Designing a minibinder for a Meiothermus nucleotidyl transferase domain

One leucine stands out on this target: it sits on a helix between charged neighbours, with the first and third helices of our 63-residue starting binder leaning on it. The target is a polymerase nucleotidyl transferase domain-containing protein from Meiothermus. Nobody has measured binding here; every structure and outcome comes from a computer prediction.

Target sequence: MTIRERILKQLDALSPAQLAELLDDLEARTRPPLNKEAVLALREPIRALAQRYGVERLWLFGSVVRGTAQAGSDVDFLAQFARAKLEDRLDFKEGLEALLGWPVEVVEVAHLHPEVQESIWAEAVEL

Starting binder: REERILRRLRRIFRRFGRLDLYDEFIDDYFEKYGDFDEEKIEEYFYEYYTRLVYEKYYYYYNR

A model of the two together, with the target as the first chain:
């Protein structure tokens, strides 16, 4: 019996409420991620949010910029904070997630690992 | 004061989505420094987070 067949068989055991929860999970895993253009269309509210949390400069990078984003991918931002408490980055991340309706990762420039830094900077798009 | 700072860090790990790492982080910190110092533990968190970010993006950029 294939993995697919095993999954389909188990669906028969689920209640309508359980099936609804599973469908929500599956749609979250399989829906297309935001593309670069959709994120850039929100540039002004993104910049306003960044200013609120002390972000001096902001970039979009990763699979969204490369056009290779898959279901389950985060929207990746690189942020230069002037001075920030740990919570400012988390507040900014959560604000971006609320604005975009999509999972977000915020990477701080000061914490960018040297071994990936060149590749990230080569693709980064400043907002 | 110490409990307040530890509670803050635990909340940060929860919001970060890695509450599973909180106890190990605290144990590693005290093993290295032997005392509680808010500035040291925050700096250690940033070093720890840098490693997590590296692991996340390692396979994206190593071909």
């Amino acid at each position: 019996m294939t993995i697919r067949e095993r999954i389909l068989k188990q669906l028969d055991a689920l209640s309508p409420a359980q099936l609804a929860e599973l469908l929500d999970d599956l749609e979250a895993r399989t829906r297309p991620p935001l593309n670069k253009e959709a994120v850039l269309a929100l540039r002004e509210p993104i910049r306003a949010l960044a200013q609120r949390y002390g972000v001096e400069r902001l970039w979009l990078f990763g699979s969204v910029v490369r056009g290779t984003a898959q279901a389950g991918s985060d929207v990746d931002f690189l942020a230069q904070f002037a001075r920030a408490k740990l919570e400012d980055r988390l507040d900014f991340k959560e604000g971006l997630e609320a604005l975009l309706g999509w999972p977000v990762e915020v990477v701080e420039v000061a914490h960018l690992h040297p071994e990936v830094q060149e590749s990230i900077w080569a693709e980064a798009v400043e907002l | 004061r110490e409990e307040r700072i530890l509670r803050r860090l635990r909340r940060i790990f929860r919001r970060f989505g890695r509450l599973d790492l909180y106890d190990e982080f605290i144990d590693d910190y005290f093993e290295k420094y032997g005392d509680f110092d808010e500035e040291k533990i925050e700096e250690y968190f940033y070093e720890y987070y840098t490693r997590l970010v590296y692991e996340k993006y390692y396979y994206y950029y190593n071909r």

That leucine is the target's L86. Each candidate makes one or more swaps in the binder and is compared with the template, the best design so far.

1. Problem: Does L9->I, in the first helix, make a better or a worse predicted binder? Solution: A better one. The binder's L9 has no lasting contact, whereas I9 rests against the target's L86. The pose also shifts: binder R4 and I5 reach target E87, while binder I12 leaves target L86 and L90. The branched side chain may seat the helix more favorably. This candidate becomes the template.

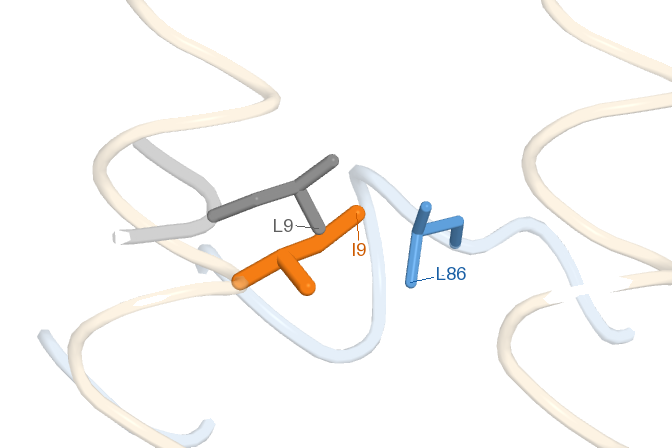
L9->I beside target L86, with the old binder laid onto the new pose; the old side chain is gray, the new one orange and the target blue. These views use one predicted model apiece and draw its polar contacts as dashes; the text follows the consensus of the predictions, so the two can differ.

2. Problem: Does R14->L/R15->F/Y57->G tend to improve or spoil predicted binding? Solution: It spoils it badly, and the model cannot place the binder reliably. In the template's first helix, R14 has no regular partner, but R15 pairs with target D74 and lies against P103. The third helix's Y57 covers target F61 and V116 and hydrogen-bonds to D76. Losing that charge or that ring could be costly, but we cannot separate the swaps.

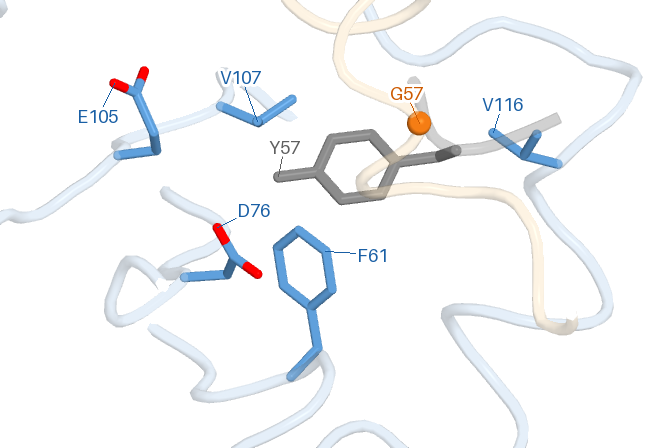
Y57->G with target F61, D76, E105, V107 and V116.

3. Problem: Is modelled binding impaired by Y60->E, late in the third helix? Solution: No, it is about preserved. The binder's tyrosine lies against target R66 and hydrogen-bonds to it; glutamate forms a salt bridge there instead. Either seems an acceptable partner for an arginine. The template keeps Y60.

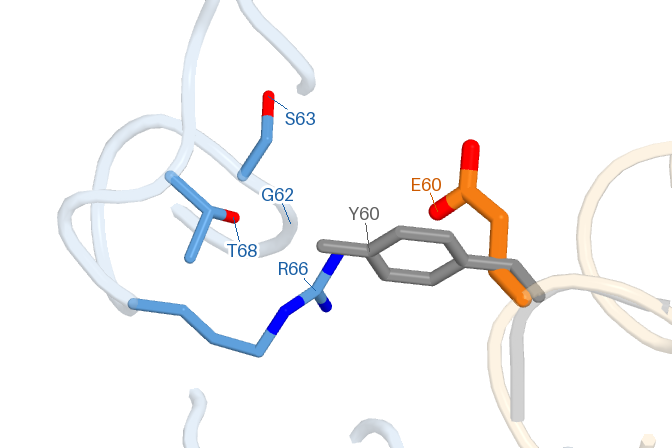
Y60->E with target G62, S63, R66 and T68.

4. Problem: Were the binder to carry R8->L, how would it be expected to fare? Solution: Far worse than the template. From the first helix, R8 forms salt bridges with target E87, D91 and E94 while touching L90. Leucine keeps only the L90 contact. Arginine probably suits this spot because its long stem meets the leucine while its charged tip satisfies the surrounding acids.

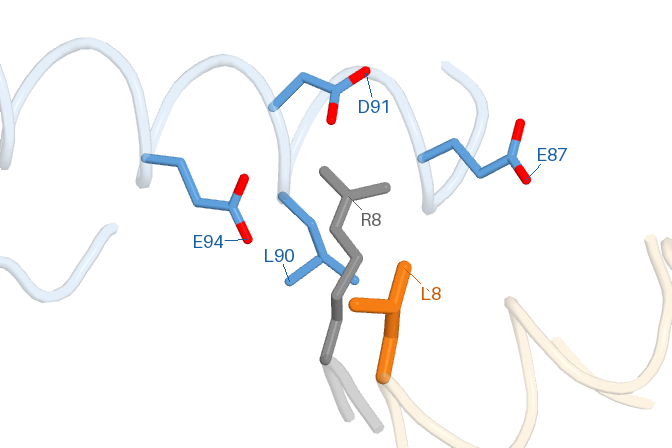
R8->L with target E87, L90, D91 and E94.

5. Problem: Can I5->L/R8->Y/Y60->R be regarded as beneficial for predicted engagement? Solution: No, it is highly detrimental, and no trustworthy pose emerges. The swaps alter the binder's contact with target E87 at position 5, remove the charge facing the acidic patch at 8, and put a positive charge where Y60 meets target R66. Candidate 4 makes position 8 a suspect, though the others may contribute.

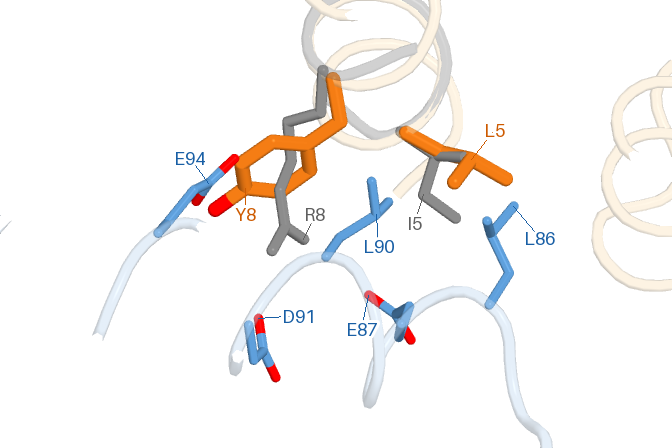
R8->Y and I5->L, laid onto the template's pose, with target L86, E87, L90, D91 and E94.

6. Problem: Is the predicted binder better or worse with D20->E/T50->D/Y60->R? Solution: Much worse. Position 20, in the second helix, stays off the interface. In the third, T50 only grazes target H111, whereas D50 hydrogen-bonds to it and pairs with R89. Binder R60 trades target R66 for a salt bridge with D76. But the pose shifts, and binder R4, I5 and R8 lose contacts with target E87 and L90. Attractive new pairs need not make a better interface overall.

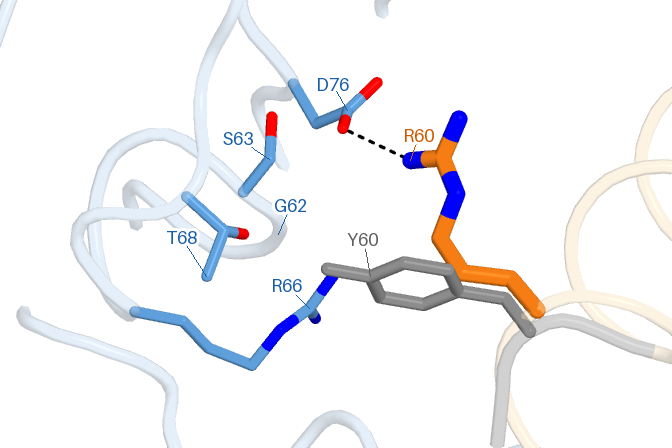
Y60->R with target G62, S63, R66, T68 and D76.

7. Problem: Does R15->K tend to help or harm computed binding? Solution: It tends to harm it. The binder's arginine reaches target D74 and P103. Lysine leaves both and pairs with target E97, close to the like charge of K93. The charge is unchanged, so arginine's reach and broad, flat tip are probably what count.

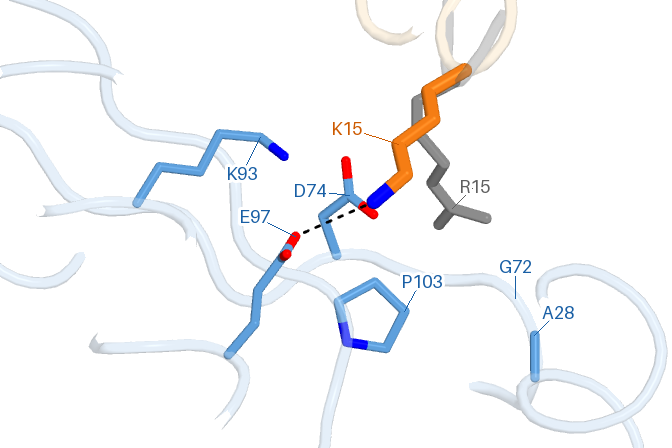
R15->K with target A28, G72, D74, K93, E97 and P103.

8. Problem: Does R1->Y/R15->G impair predicted binding? Solution: Yes, it does. At the binder's tip, R1 pairs with target E87, while Y1 finds no stable partner. G15 scarcely reaches target D74, giving up the salt bridge and the P103 contact. Binder R4 and I5 also leave target E87. This agrees with a need for arginine at 15, although either swap could be responsible.

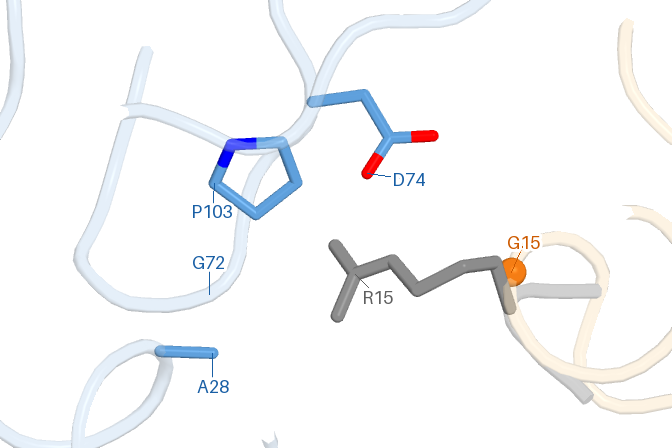
R15->G with target A28, G72, D74 and P103.

9. Problem: With F25->M/E38->Y, how would the binder be expected to compare? Solution: Likely better than the template. Position 25, in the second helix, has no sustained target contact either way. In the third, E38 sits near the like charge of target E87, whereas Y38 lies against L86 and E87 and hydrogen-bonds to their backbone. Replacing repulsion with a close fit is a plausible cause, though the swaps come together. Binder R4 and R8 lose their bridges to target E87. Both swaps enter the template.

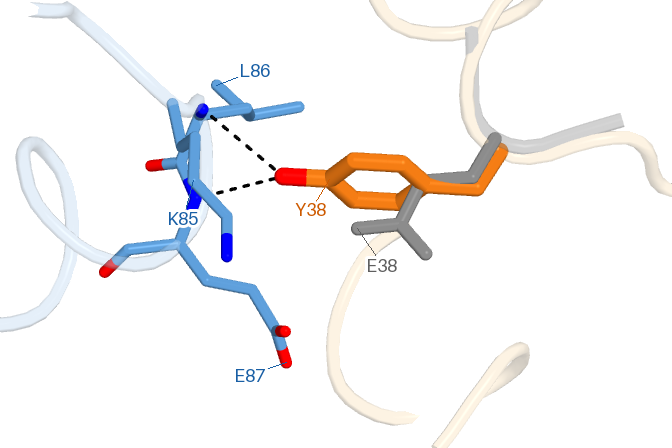
E38->Y with target K85, L86 and E87.

10. Problem: Is R8->Y, by itself, beneficial in the model? Solution: No, it is strongly detrimental. The ring touches target L86, L90 and K93, but arginine's salt bridges to D91 and E94 are gone. Binder R4 picks up those acids without rescuing the design. As with leucine, nonpolar contact seems no substitute for a positive charge at this position.

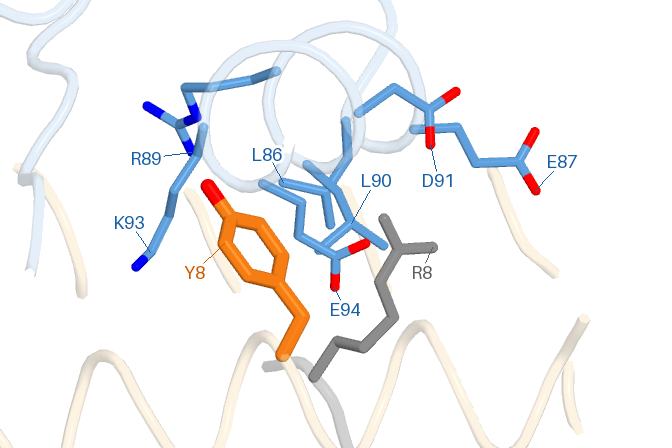
R8->Y with target L86, E87, R89, L90, D91, K93 and E94.

11. Problem: Does Y38->E/Y44->I/R51->E, all in the third helix, give a better or a worse predicted binder? Solution: Neither; it stays comparable. Binder position 38 loses its hold on target L86 and E87 and again brings acid near acid. Positions 44 and 51 have no persistent target contact before or after. They might offset the loss indirectly, but the contacts do not explain the tie. The template stands.

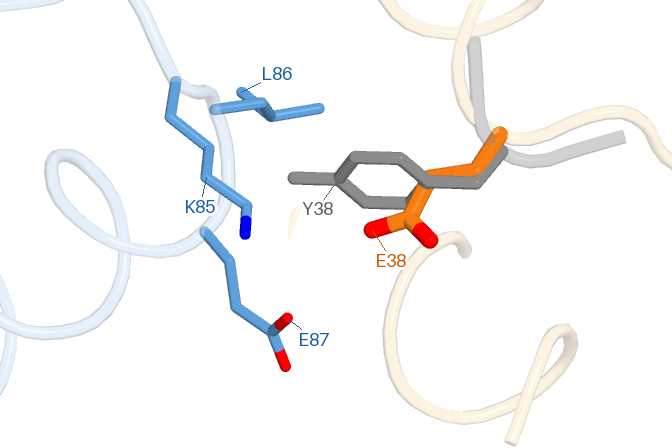
Y38->E with target K85, L86 and E87.

12. Problem: Does Y46->D/T50->R/R63->Q tend to improve or spoil modelled binding? Solution: It tends to improve it. In the third helix, Y46 lies against target R89, E108 and H111 and hydrogen-bonds to E108; D46 keeps H111 and forms a salt bridge with R89. Binder E42 now pairs with R89 too, as Y49 lets go of it. R50 rests on target H111, which threonine only brushed, and terminal position 63 stays unengaged. Acids around the target's arginine may explain the gain, but no swap is tested alone. All three join the template.

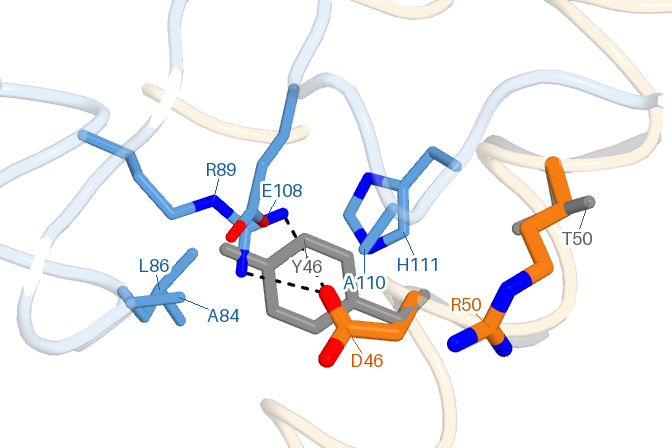
Y46->D and T50->R with target A84, L86, R89, E108, A110 and H111.

13. Problem: Is predicted binding impaired by Y38->E alone? Solution: Yes, impaired. The binder loses its ring contact and backbone hydrogen bonds at target L86 and E87, and glutamate again faces E87's negative charge. This isolates a preference for tyrosine in the present template. The tie in candidate 11 suggests that the cost depends on the rest of the binder.

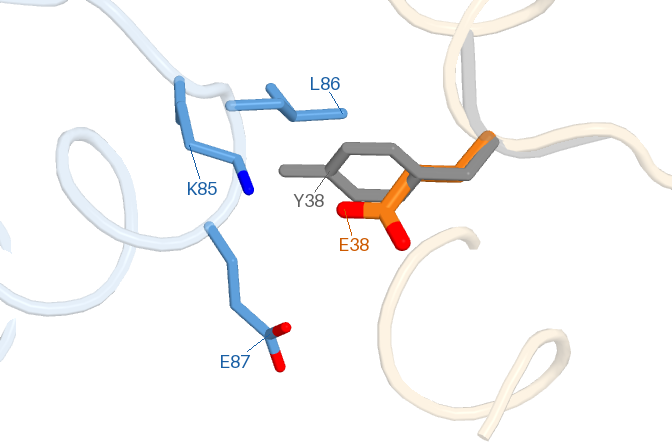
Y38->E on its own, with target K85, L86 and E87.

14. Problem: Were the binder to carry I5->Q/E42->R/Y57->R, what would we expect? Solution: A far worse result than the template. Binder Q5 makes only glancing contact where isoleucine rested on target E87. R42 still touches target L86, and its backbone hydrogen bond moves to A84, but glutamate's bridge to R89 disappears. R57 keeps target F61, loses the hydrogen bond to D76 and approaches positive R66. Both arginines look electrostatically misplaced, though the blame cannot be divided.

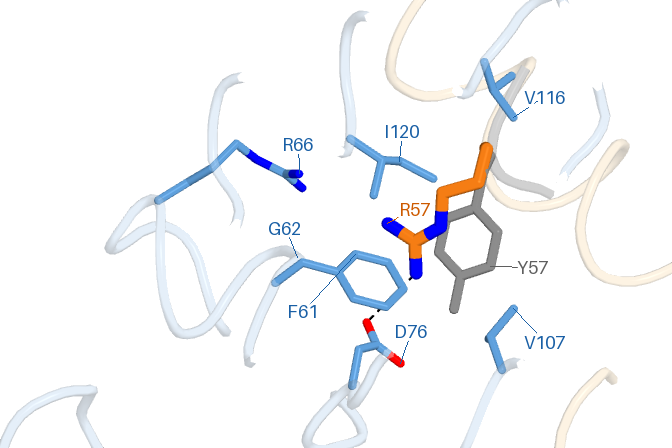
Y57->R with target F61, G62, R66, D76, V107, V116 and I120.

15. Problem: Can Y38->H/Y49->F/Y60->V be counted as a predicted benefit? Solution: No, it is detrimental. Binder H38 hardly reaches target L86 and E87, and V60 only skims R66. Midway along the third helix, F49 still touches target E105, but loses H111 and, lacking a hydroxyl, the hydrogen bonds to E105 and the V106 backbone. Each swap thins the interface, so any could contribute.

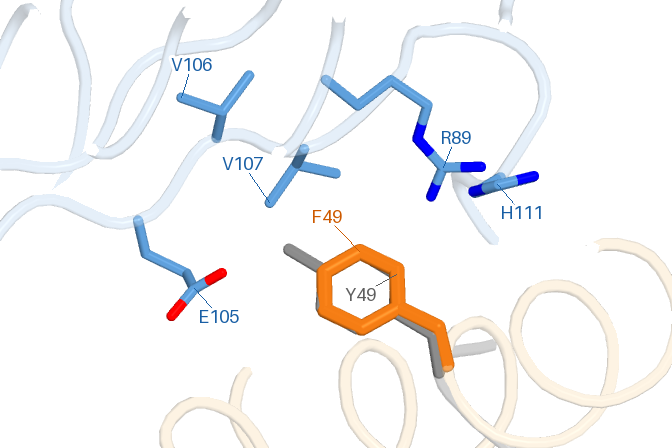
Y49->F with target R89, E105, V106, V107 and H111.

16. Problem: Does E42->G leave us a better or a worse predicted binder? Solution: A worse one. The binder's glutamate touches target L86, hydrogen-bonds to its backbone and pairs with R89. Glycine keeps just a faint L86 contact, and binder Y38 loses its own hydrogen bond there. The missing side chain is the likely cause, and glycine may also loosen the helix.

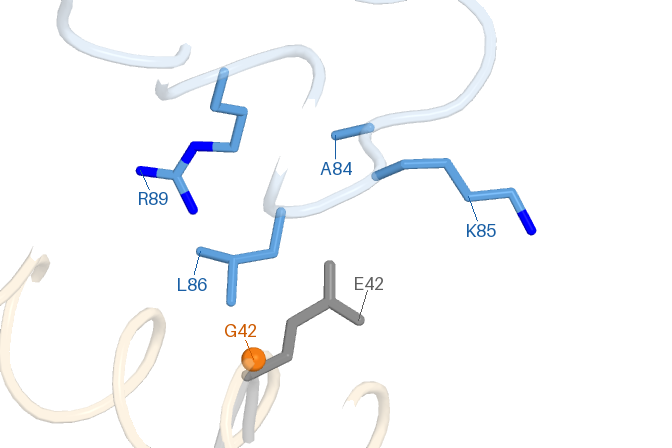
E42->G with target A84, K85, L86 and R89.

17. Problem: Does F30->Y tend to strengthen or weaken computed binding? Solution: It seems to do neither. This second-helix position has no regular target contact with either ring, so the added hydroxyl apparently has nothing to offer the interface. The template keeps F30.

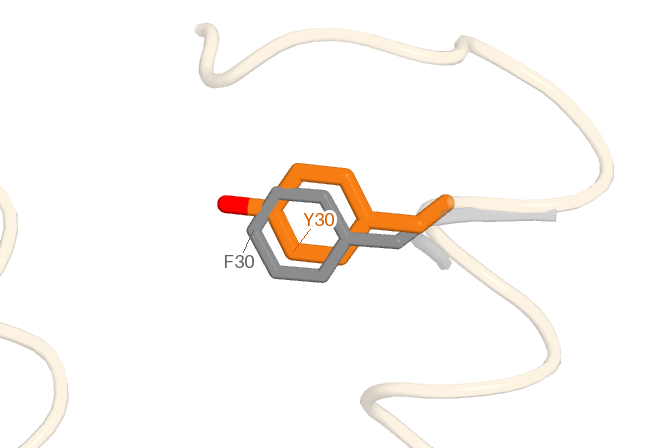
F30->Y, with no target residue near enough to draw.

The best design is candidate 12, carrying L9->I/F25->M/E38->Y/Y46->D/T50->R/R63->Q. It is predicted to bind far better than the starting binder, with a confidently modelled interface.

Final binder: REERILRRIRRIFRRFGRLDLYDEMIDDYFEKYGDFDYEKIEEYFDEYYRRLVYEKYYYYYNQ

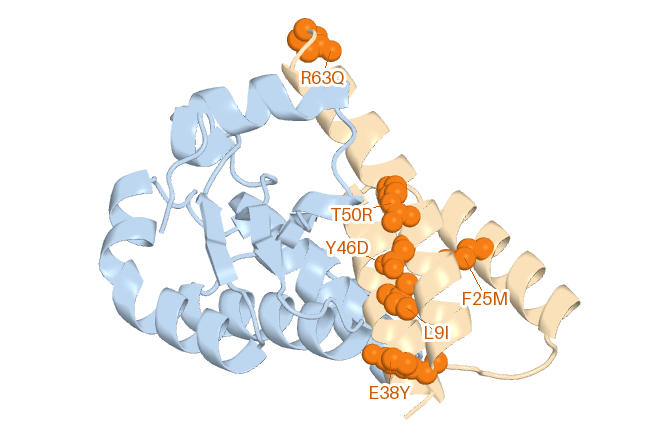
The final complex, with the target pale blue, the binder pale orange and the side chains that differ from the start as orange spheres.

What, then, does this target want? On the binder's first helix, the predictions favor arginine at 8, facing target L90, D91 and E94, and arginine at 15, reaching D74 and P103. Isoleucine is preferred to leucine at 9, although its contact with target L86 does not persist in the best design.

On the third helix, they favor tyrosine at 38 against target L86 and E87, and glutamate at 42 between L86 and R89. Aspartate at 46 and arginine at 50, near target R89 and H111, are supported only as part of a group. The binder's Y49 and Y57 combine ring contact with hydrogen bonds, to target E105 and D76 respectively, and look worth keeping, though neither is changed alone. Position 60 accepts tyrosine or glutamate opposite target R66.

The predictions argue against leucine or tyrosine at binder position 8, lysine at 15, glycine at 42 and, in the best design, glutamate at 38. More tentatively, they discourage arginine at 42, 57 or 60, near the target's own arginines.